User: The target is the DUF7793 domain-containing protein from Flavobacterium.

Target sequence: MIFYENELFILSISNSIISLEFKSKTVINLSAAQNIVATRLQLQAKKVYPLFLDMRGVTDSDKAGRDYLAQYGFMLTKAVVIVVNPGVSSVITSFYLKRYTAEVPVKVFTEKLKAMEFLNTFI

Starting nanobody, numbered sequentially: QVKLQESGGGLVQPGGSLRLSCASSVPLSNFNVMGWYRQAPGKQRELVAGITSSGRTAYADSVKGRFTISRDDAKNTVFLQMNSLTTEDTAVYYCNAIMDVSGRLQNYWGQGTQVTVSS

Folding the sequences together gives this model.
């Protein structure tokens, strides 16, 4: 089990799942995207996990941040679920996924419990 | 230079209690997270409890309801209150802290304190 928090997000690894939840009013620019990926990969210590990603706290992004996450954001994952609200986080997520060349299953949800149910099938 | 020093370990009977302390040479606000790990002989080191700079806590399932992590920023000290101890809690307990230094996570470890739960 791992537990971590910075000014952008809360991250935990438990029950063989890595969860990353963005804090409210988070903006995904290049610096933030680099921090997100570098922190997650360091905490994973080369181990591969199913990723639960809660994007509901994200209120804005720029192209450089989205491009960075599309290229590097799914490294060391087996599958990804993304939780969004209708509106900004959903739109940001759709732009992000347009640039992703999927090597692992990725699915978007509006309900946290349903996202976790799906992700548990990849433990 | 960051230094962590544990204290409060010892021998206790099953059902008993111990309180571990971890003193930091720097303000606790420098760390993203502090926690207690334990390692029993022949087993991997495992996280027992963690506490973040904002006061969020997390616990291993095996200790939920029995152990409580807390921090005293004025004393630069993190505590682990351990109640209802069983022989399965016998281990060396390590204090850990993680600090983000220019994008690189640095881990700091204490030397450990032995906890022995035995009749």
């Amino acid at each position: 089990m791992i537990f971590y928090e910075n000014e952008l997000f809360i991250l935990s690894i438990s029950n063989s799942i890595i969860s990353l939840e963005f804090k409210s009013k988070t903006v995904i620019n290049l610096s933030a995207a680099q921090n997100i990926v570098a922190t997650r990969l360091q905490l994973q210590a080369k181990k591969v996990y199913p990723l639960f990603l809660d994007m509901r706290g994200v209120t804005d992004s720029d192209k450089a941040g989205r491009d960075y996450l599309a290229q590097y954001g799914f490294m060391l994952t087996k599958a990804v679920v993304i939780v969004v609200n209708p509106g900004v986080s959903s739109v940001i997520t759709s732009f992000y996924l347009k640039r992703y060349t999927a090597e692992v299953p990725v699915k978007v949800f509006t309900e946290k419990l349903k996202a976790m149910e799906f992700l548990n099938t990849f433990i | 230079q960051v230094k962590l020093q544990e204290s409060g370990g010892g021998l206790v009977q099953p059902g008993g209690s111990l309180r571990l302390s971890c003193a930091s040479s720097v303000p606790l606000s420098n760390f993203n997270v502090m926690g207690w790990y334990r390692q029993a002989p022949g087993k991997q080191r495992e996280l027992v409890a963690g506490i973040t700079s904002s006061g969020r806590t997390a616990y291993a399932d095996s200790v939920k309801g029995r152990f409580t992590i807390s921090r005293d920023d004025a004393k630069n000290t993190v505590f682990l209150q351990m109640n209802s101890l069983t022989t399965e809690d016998t281990a060396v307990y390590y204090c850990n802290a993680i600090m983000d230094v220019s994008g690189r996570l640095q881990n700091y470890w204490g030397q450990g304190t032995q906890v022995t739960v035995s009749s």

All structures and binding effects here are computed predictions, not laboratory measurements.

What does T52G/A58G do to the binder in the first trial?

Model: It scores far below the starting design. Binder T52 lies against target F3 and E5 and hydrogen-bonds to E5, while A58, also in CDR2, rests on F3. Glycine removes both side chains, and the binder can no longer be placed reliably. The lost contacts or a looser backbone could be responsible.

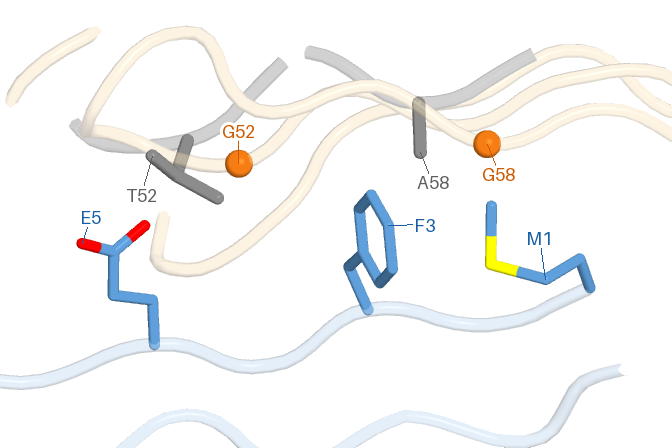
T52G/A58G is shown near target M1, F3 and E5, with old side chains gray, new ones orange and target residues blue. Only one of the repeated predictions is pictured each time, with dashes for its possible hydrogen bonds; only those that persist from model to model count as bonds in the text.

User: What about T52L/R104K?

Model: The calculation strongly disfavors it. Leucine lacks the hydroxyl that T52 offers target E5, whereas R104 in CDR3 only grazes target Q42. That makes T52L the likelier cause, though there is no dependable complex to inspect.

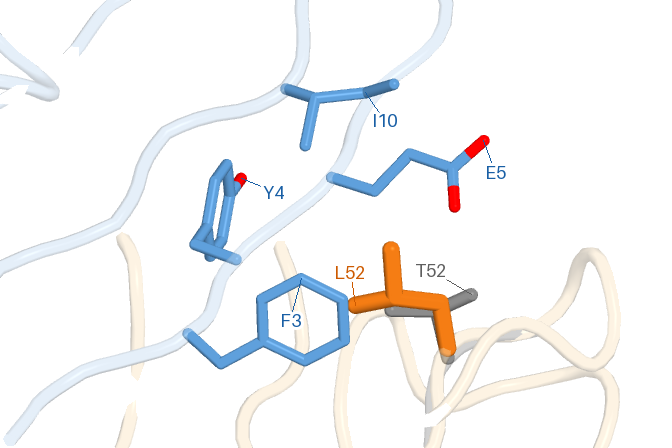
T52L is overlaid on the earlier pose beside target F3, Y4, E5 and I10.

User: And N32M/T52R?

Model: Predicted affinity is much lower. N32 in CDR1 hydrogen-bonds to target Y4 and the backbone of E5, a role methionine is poorly equipped for. Arginine may also be too long for T52's place beside target F3. No convincing binding mode emerges.

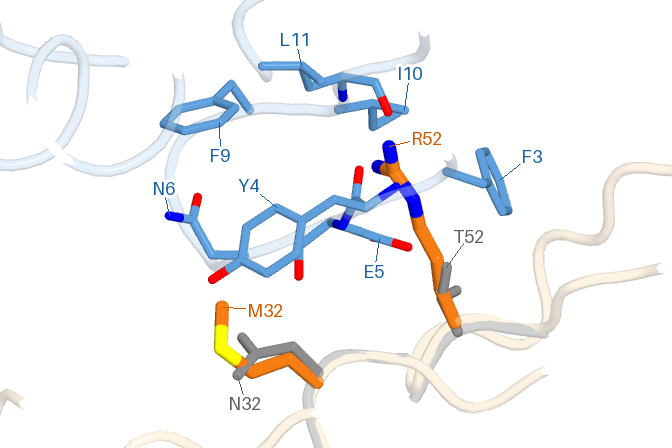
N32M/T52R is laid onto the earlier pose around target F3, Y4, E5 and N6.

User: How does V33A/T57V fare?

Model: It scores below the start. V33 in CDR1 sits against target F3, but the smaller alanine only brushes F3 and Y4. Position 57 skims F3 either way. Nearby, binder N32 loses its hydrogen bond to Y4 and gains a backbone-to-backbone one with E5, and binder R56 loses its salt bridge to E5. Thinner packing may be unsettling its polar neighbors.

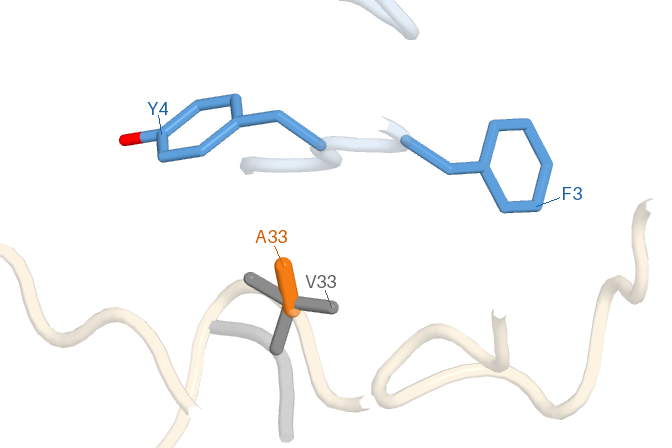
V33A appears with target F3 and Y4.

User: What happens with G50M/Y59D?

Model: This is a large predicted loss. In CDR2, G50 has only marginal contact with target F3, as Y59 does with target M1. The variant's placement is uncertain, so crowding by methionine and the cost of trading an aromatic ring for a charge both remain possibilities.

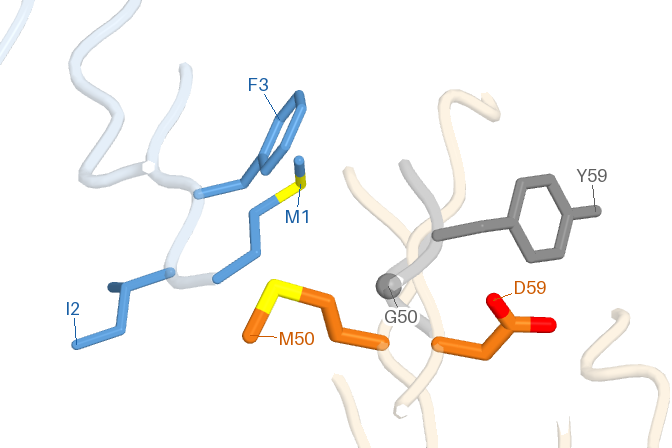
G50M/Y59D is drawn with target M1, I2 and F3.

User: How about A58K/R104I?

Model: The pair is predicted to improve binding and becomes the running best. Where A58 meets only target F3, lysine reaches M1, F3 and S12, probably using its long hydrocarbon stem as a packing surface. I104 grazes target Q42, just as arginine does. The contacts point to K58, but the trial does not separate the swaps.

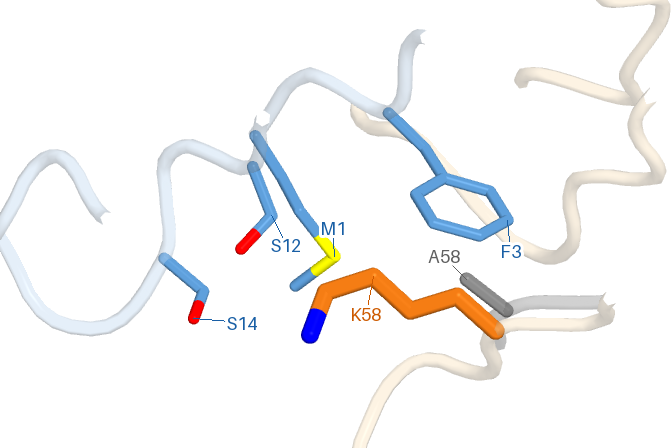
A58K is shown among target M1, F3, S12 and S14.

User: From there, what does K58G/I104K do?

Model: It scores far below the running best. Glycine gives up the packing against target M1 and S12 and hardly reaches F3, and the salt bridge from binder R56 to target E5 disappears. Position 104 stays at the fringe of target Q42. This fits a need for a side chain at 58, although K104 may contribute.

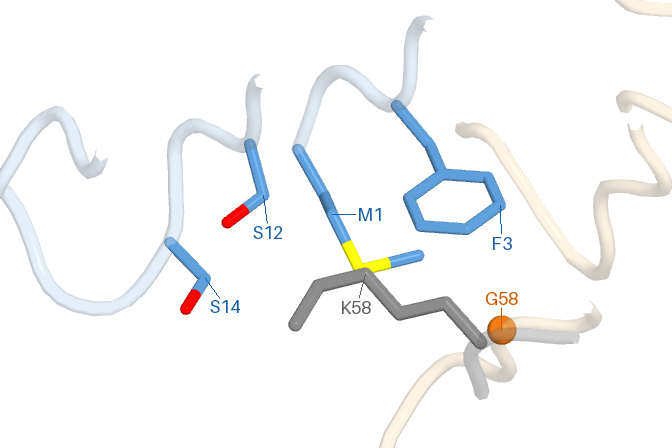
K58G appears beside target M1, F3, S12 and S14.

User: What is the result of G50A/M99Q?

Model: It is a predicted gain, and both swaps carry forward. Alanine's methyl group turns a glancing contact with target F3 into packing, although binder V33 stops leaning on F3 and binder K58 leaves target S12. Position 99 in CDR3 has no consistent target contact before or after. Together with the methionine trial, this suggests room for only a small group at 50, though neither swap there is tested alone.

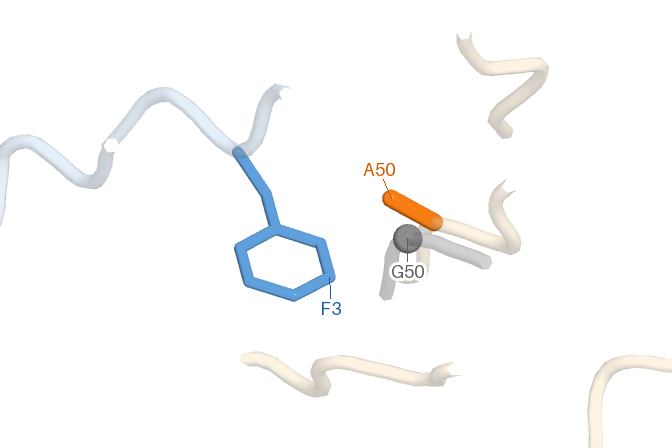
G50A is drawn next to target F3.

User: And I104L/L105M?

Model: Predicted affinity is far lower. L105 in CDR3 nestles against target Y4, Q42 and L43, and its backbone hydrogen-bonds to Q42, while I104 is peripheral. Both swaps keep hydrophobic side chains, yet the complex becomes unreliable. Leucine's branched shape may suit this patch better than flexible methionine does.

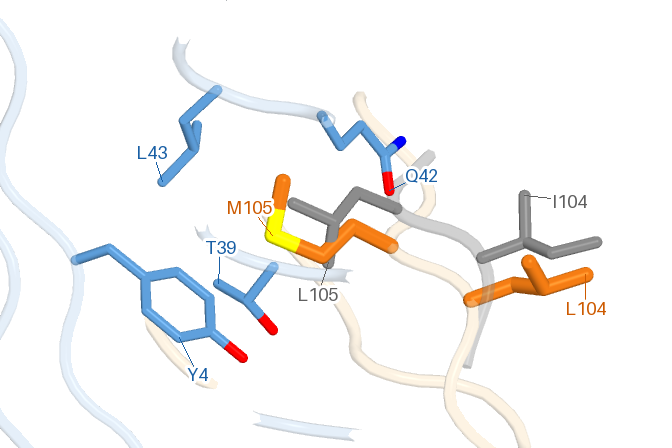
I104L/L105M is shown with target Y4, T39, Q42 and L43.

User: What does K58W/L105K give?

Model: It is heavily disfavored by the calculation, which finds no trustworthy arrangement. Lysine at 105 would bring a charge to the largely nonpolar patch at target Y4 and L43, and tryptophan may be too bulky where K58 lies on target F3. Either could account for the loss.

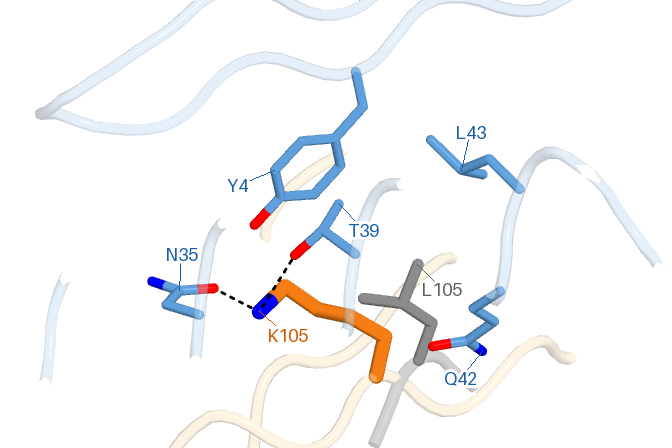
L105K appears with target Y4, N35, T39, Q42 and L43.

User: How does N32F/V33L compare?

Model: It is predicted to impair binding severely. In the running best, both CDR1 residues lie against target Y4, and N32 hydrogen-bonds to Y4 and the E5 backbone. Phenylalanine's side chain cannot make those bonds, and both replacements are larger, which may be why the binder has no clear placement.

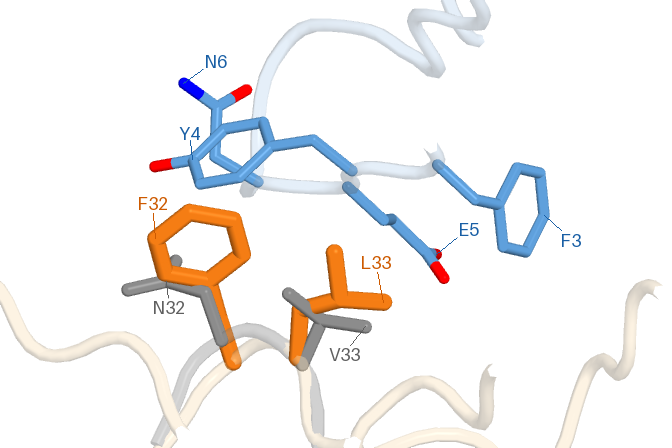
N32F/V33L is superimposed on the earlier pose near target F3, Y4, E5 and N6.

User: What about T52L/R56Y?

Model: The result is a large predicted loss. T52 hydrogen-bonds to target E5, while R56 pairs with that glutamate's charge and covers target F3 and I10. The variant docks differently, with neither new residue in stable contact with the target. Removing these polar partners of E5 plausibly undermines the original binding mode.

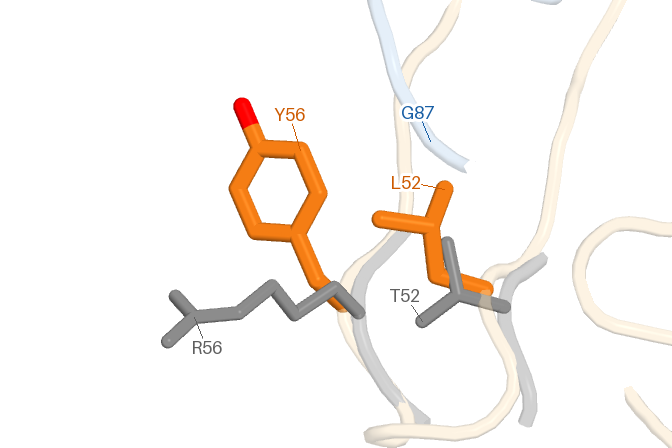
T52L/R56Y is shown with target G87, the old binder laid onto the new pose.

User: And K58G/D100I?

Model: It scores far below the running best and yields no credible complex. Glycine again removes the side chain resting on target F3. D100 in CDR3 only brushes target Y4 and N35, so its contacts say little about what isoleucine does.

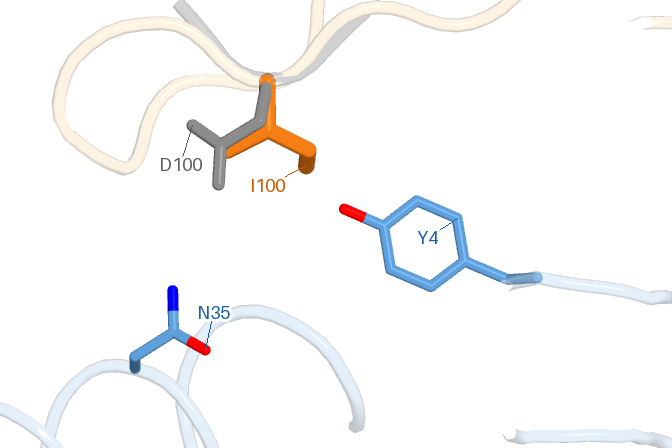
D100I is overlaid on the earlier pose by target Y4 and N35.

User: What happens with S53R/S102G?

Model: The calculation favors it, and both swaps join the running best. S53 in CDR2 has no lasting target contact, but arginine is long enough to form a salt bridge with target E7. Position 102 in CDR3 makes no regular contact as serine or glycine. The new charge pair is the likely reason, though an effect of glycine on the loop cannot be excluded.

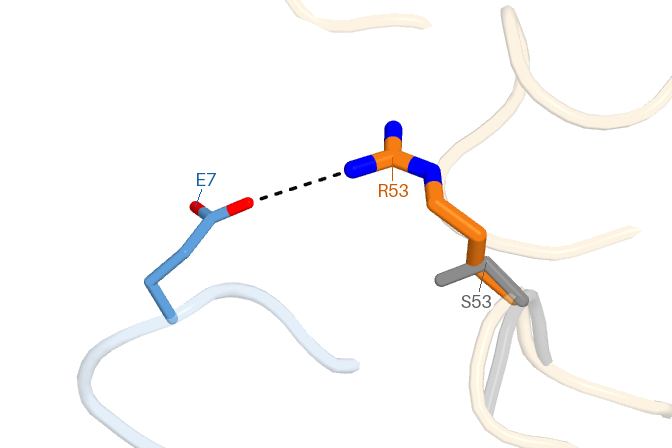
S53R is drawn with target E7.

User: How does T52S/K58Q fare?

Model: Predicted affinity is about unchanged, so the running best keeps T52 and K58. Serine retains the hydrogen bond and packing with target E5 but lets go of F3. Glutamine still covers F3, though not target M1, and binder V33 regains its contact with F3. Unlike glycine, leucine and arginine, serine preserves a small hydroxyl side chain at 52, which appears to be what matters there.

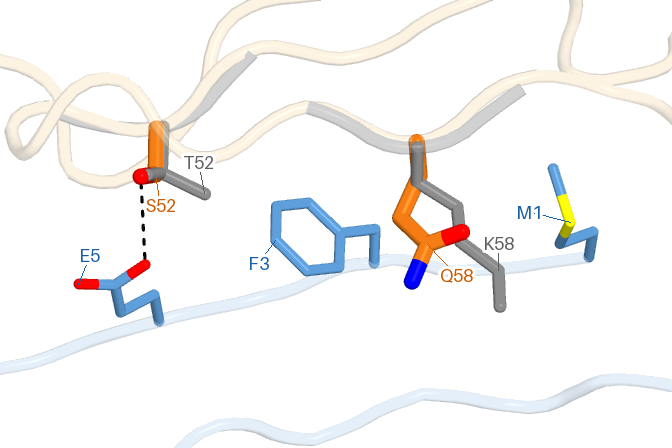
T52S/K58Q appears alongside target M1, F3 and E5.

User: What does V33P/R56L do?

Model: It is predicted to impair binding greatly. R56 lies across target F3, E5 and I10 and forms a salt bridge with E5 that leucine cannot replace. Proline may also distort CDR1 where V33 meets target Y4. The resulting complex is too uncertain to show which matters more.

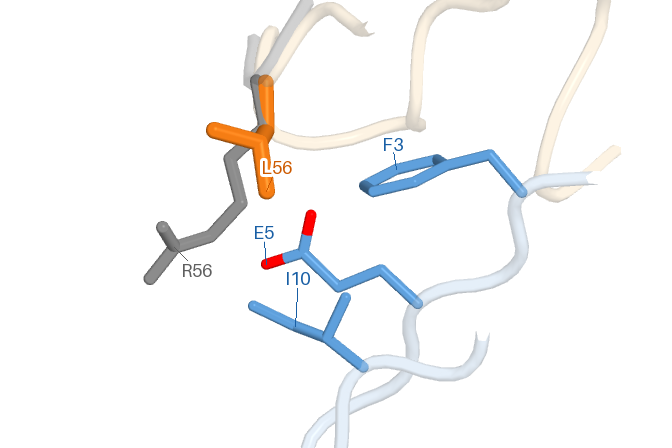
R56L is shown with target F3, E5 and I10.

User: Which design is best overall, and what does this target want from a binder?

Model: The best carries G50A/S53R/A58K/M99Q/S102G/R104I. It scores far above the start, with a confidently predicted interface.

Its sequence is: QVKLQESGGGLVQPGGSLRLSCASSVPLSNFNVMGWYRQAPGKQRELVAAITRSGRTKYADSVKGRFTISRDDAKNTVFLQMNSLTTEDTAVYYCNAIQDVGGILQNYWGQGTQVTVSS

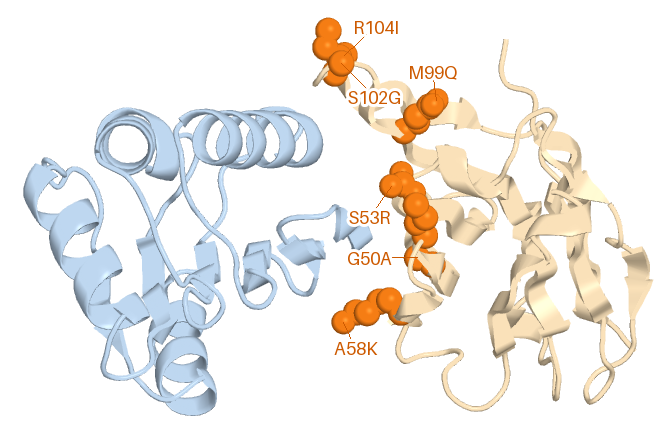
The whole final complex shows the target in pale blue and the binder in pale orange, with side chains that differ from the start as orange spheres.

The predictions favor a binder that surrounds the target strand bearing F3, Y4 and E5. Around F3, they favor a small alanine at binder position 50 and a long side chain such as lysine or glutamine at 58, with framework L47 covering target M1 and I2. For the acidic target residues, they favor a small hydroxyl residue at 52, serine at 54 and arginine at 56 facing E5, plus arginine at 53 reaching E7.

Around target Y4, the preferred design keeps the hydrogen-bonding N32 and the hydrophobic V33, I98 and L105. L105 also meets the target helix at Q42 and L43, and its backbone and that of binder G103 hydrogen-bond to Q42.

The predictions disfavor designs that strip E5 of polar partners, put glycine at 52 or 58, add bulk at 32, 50 or 52, or replace V33 or L105. Because every trial pairs its swaps, these preferences for individual positions remain inferences.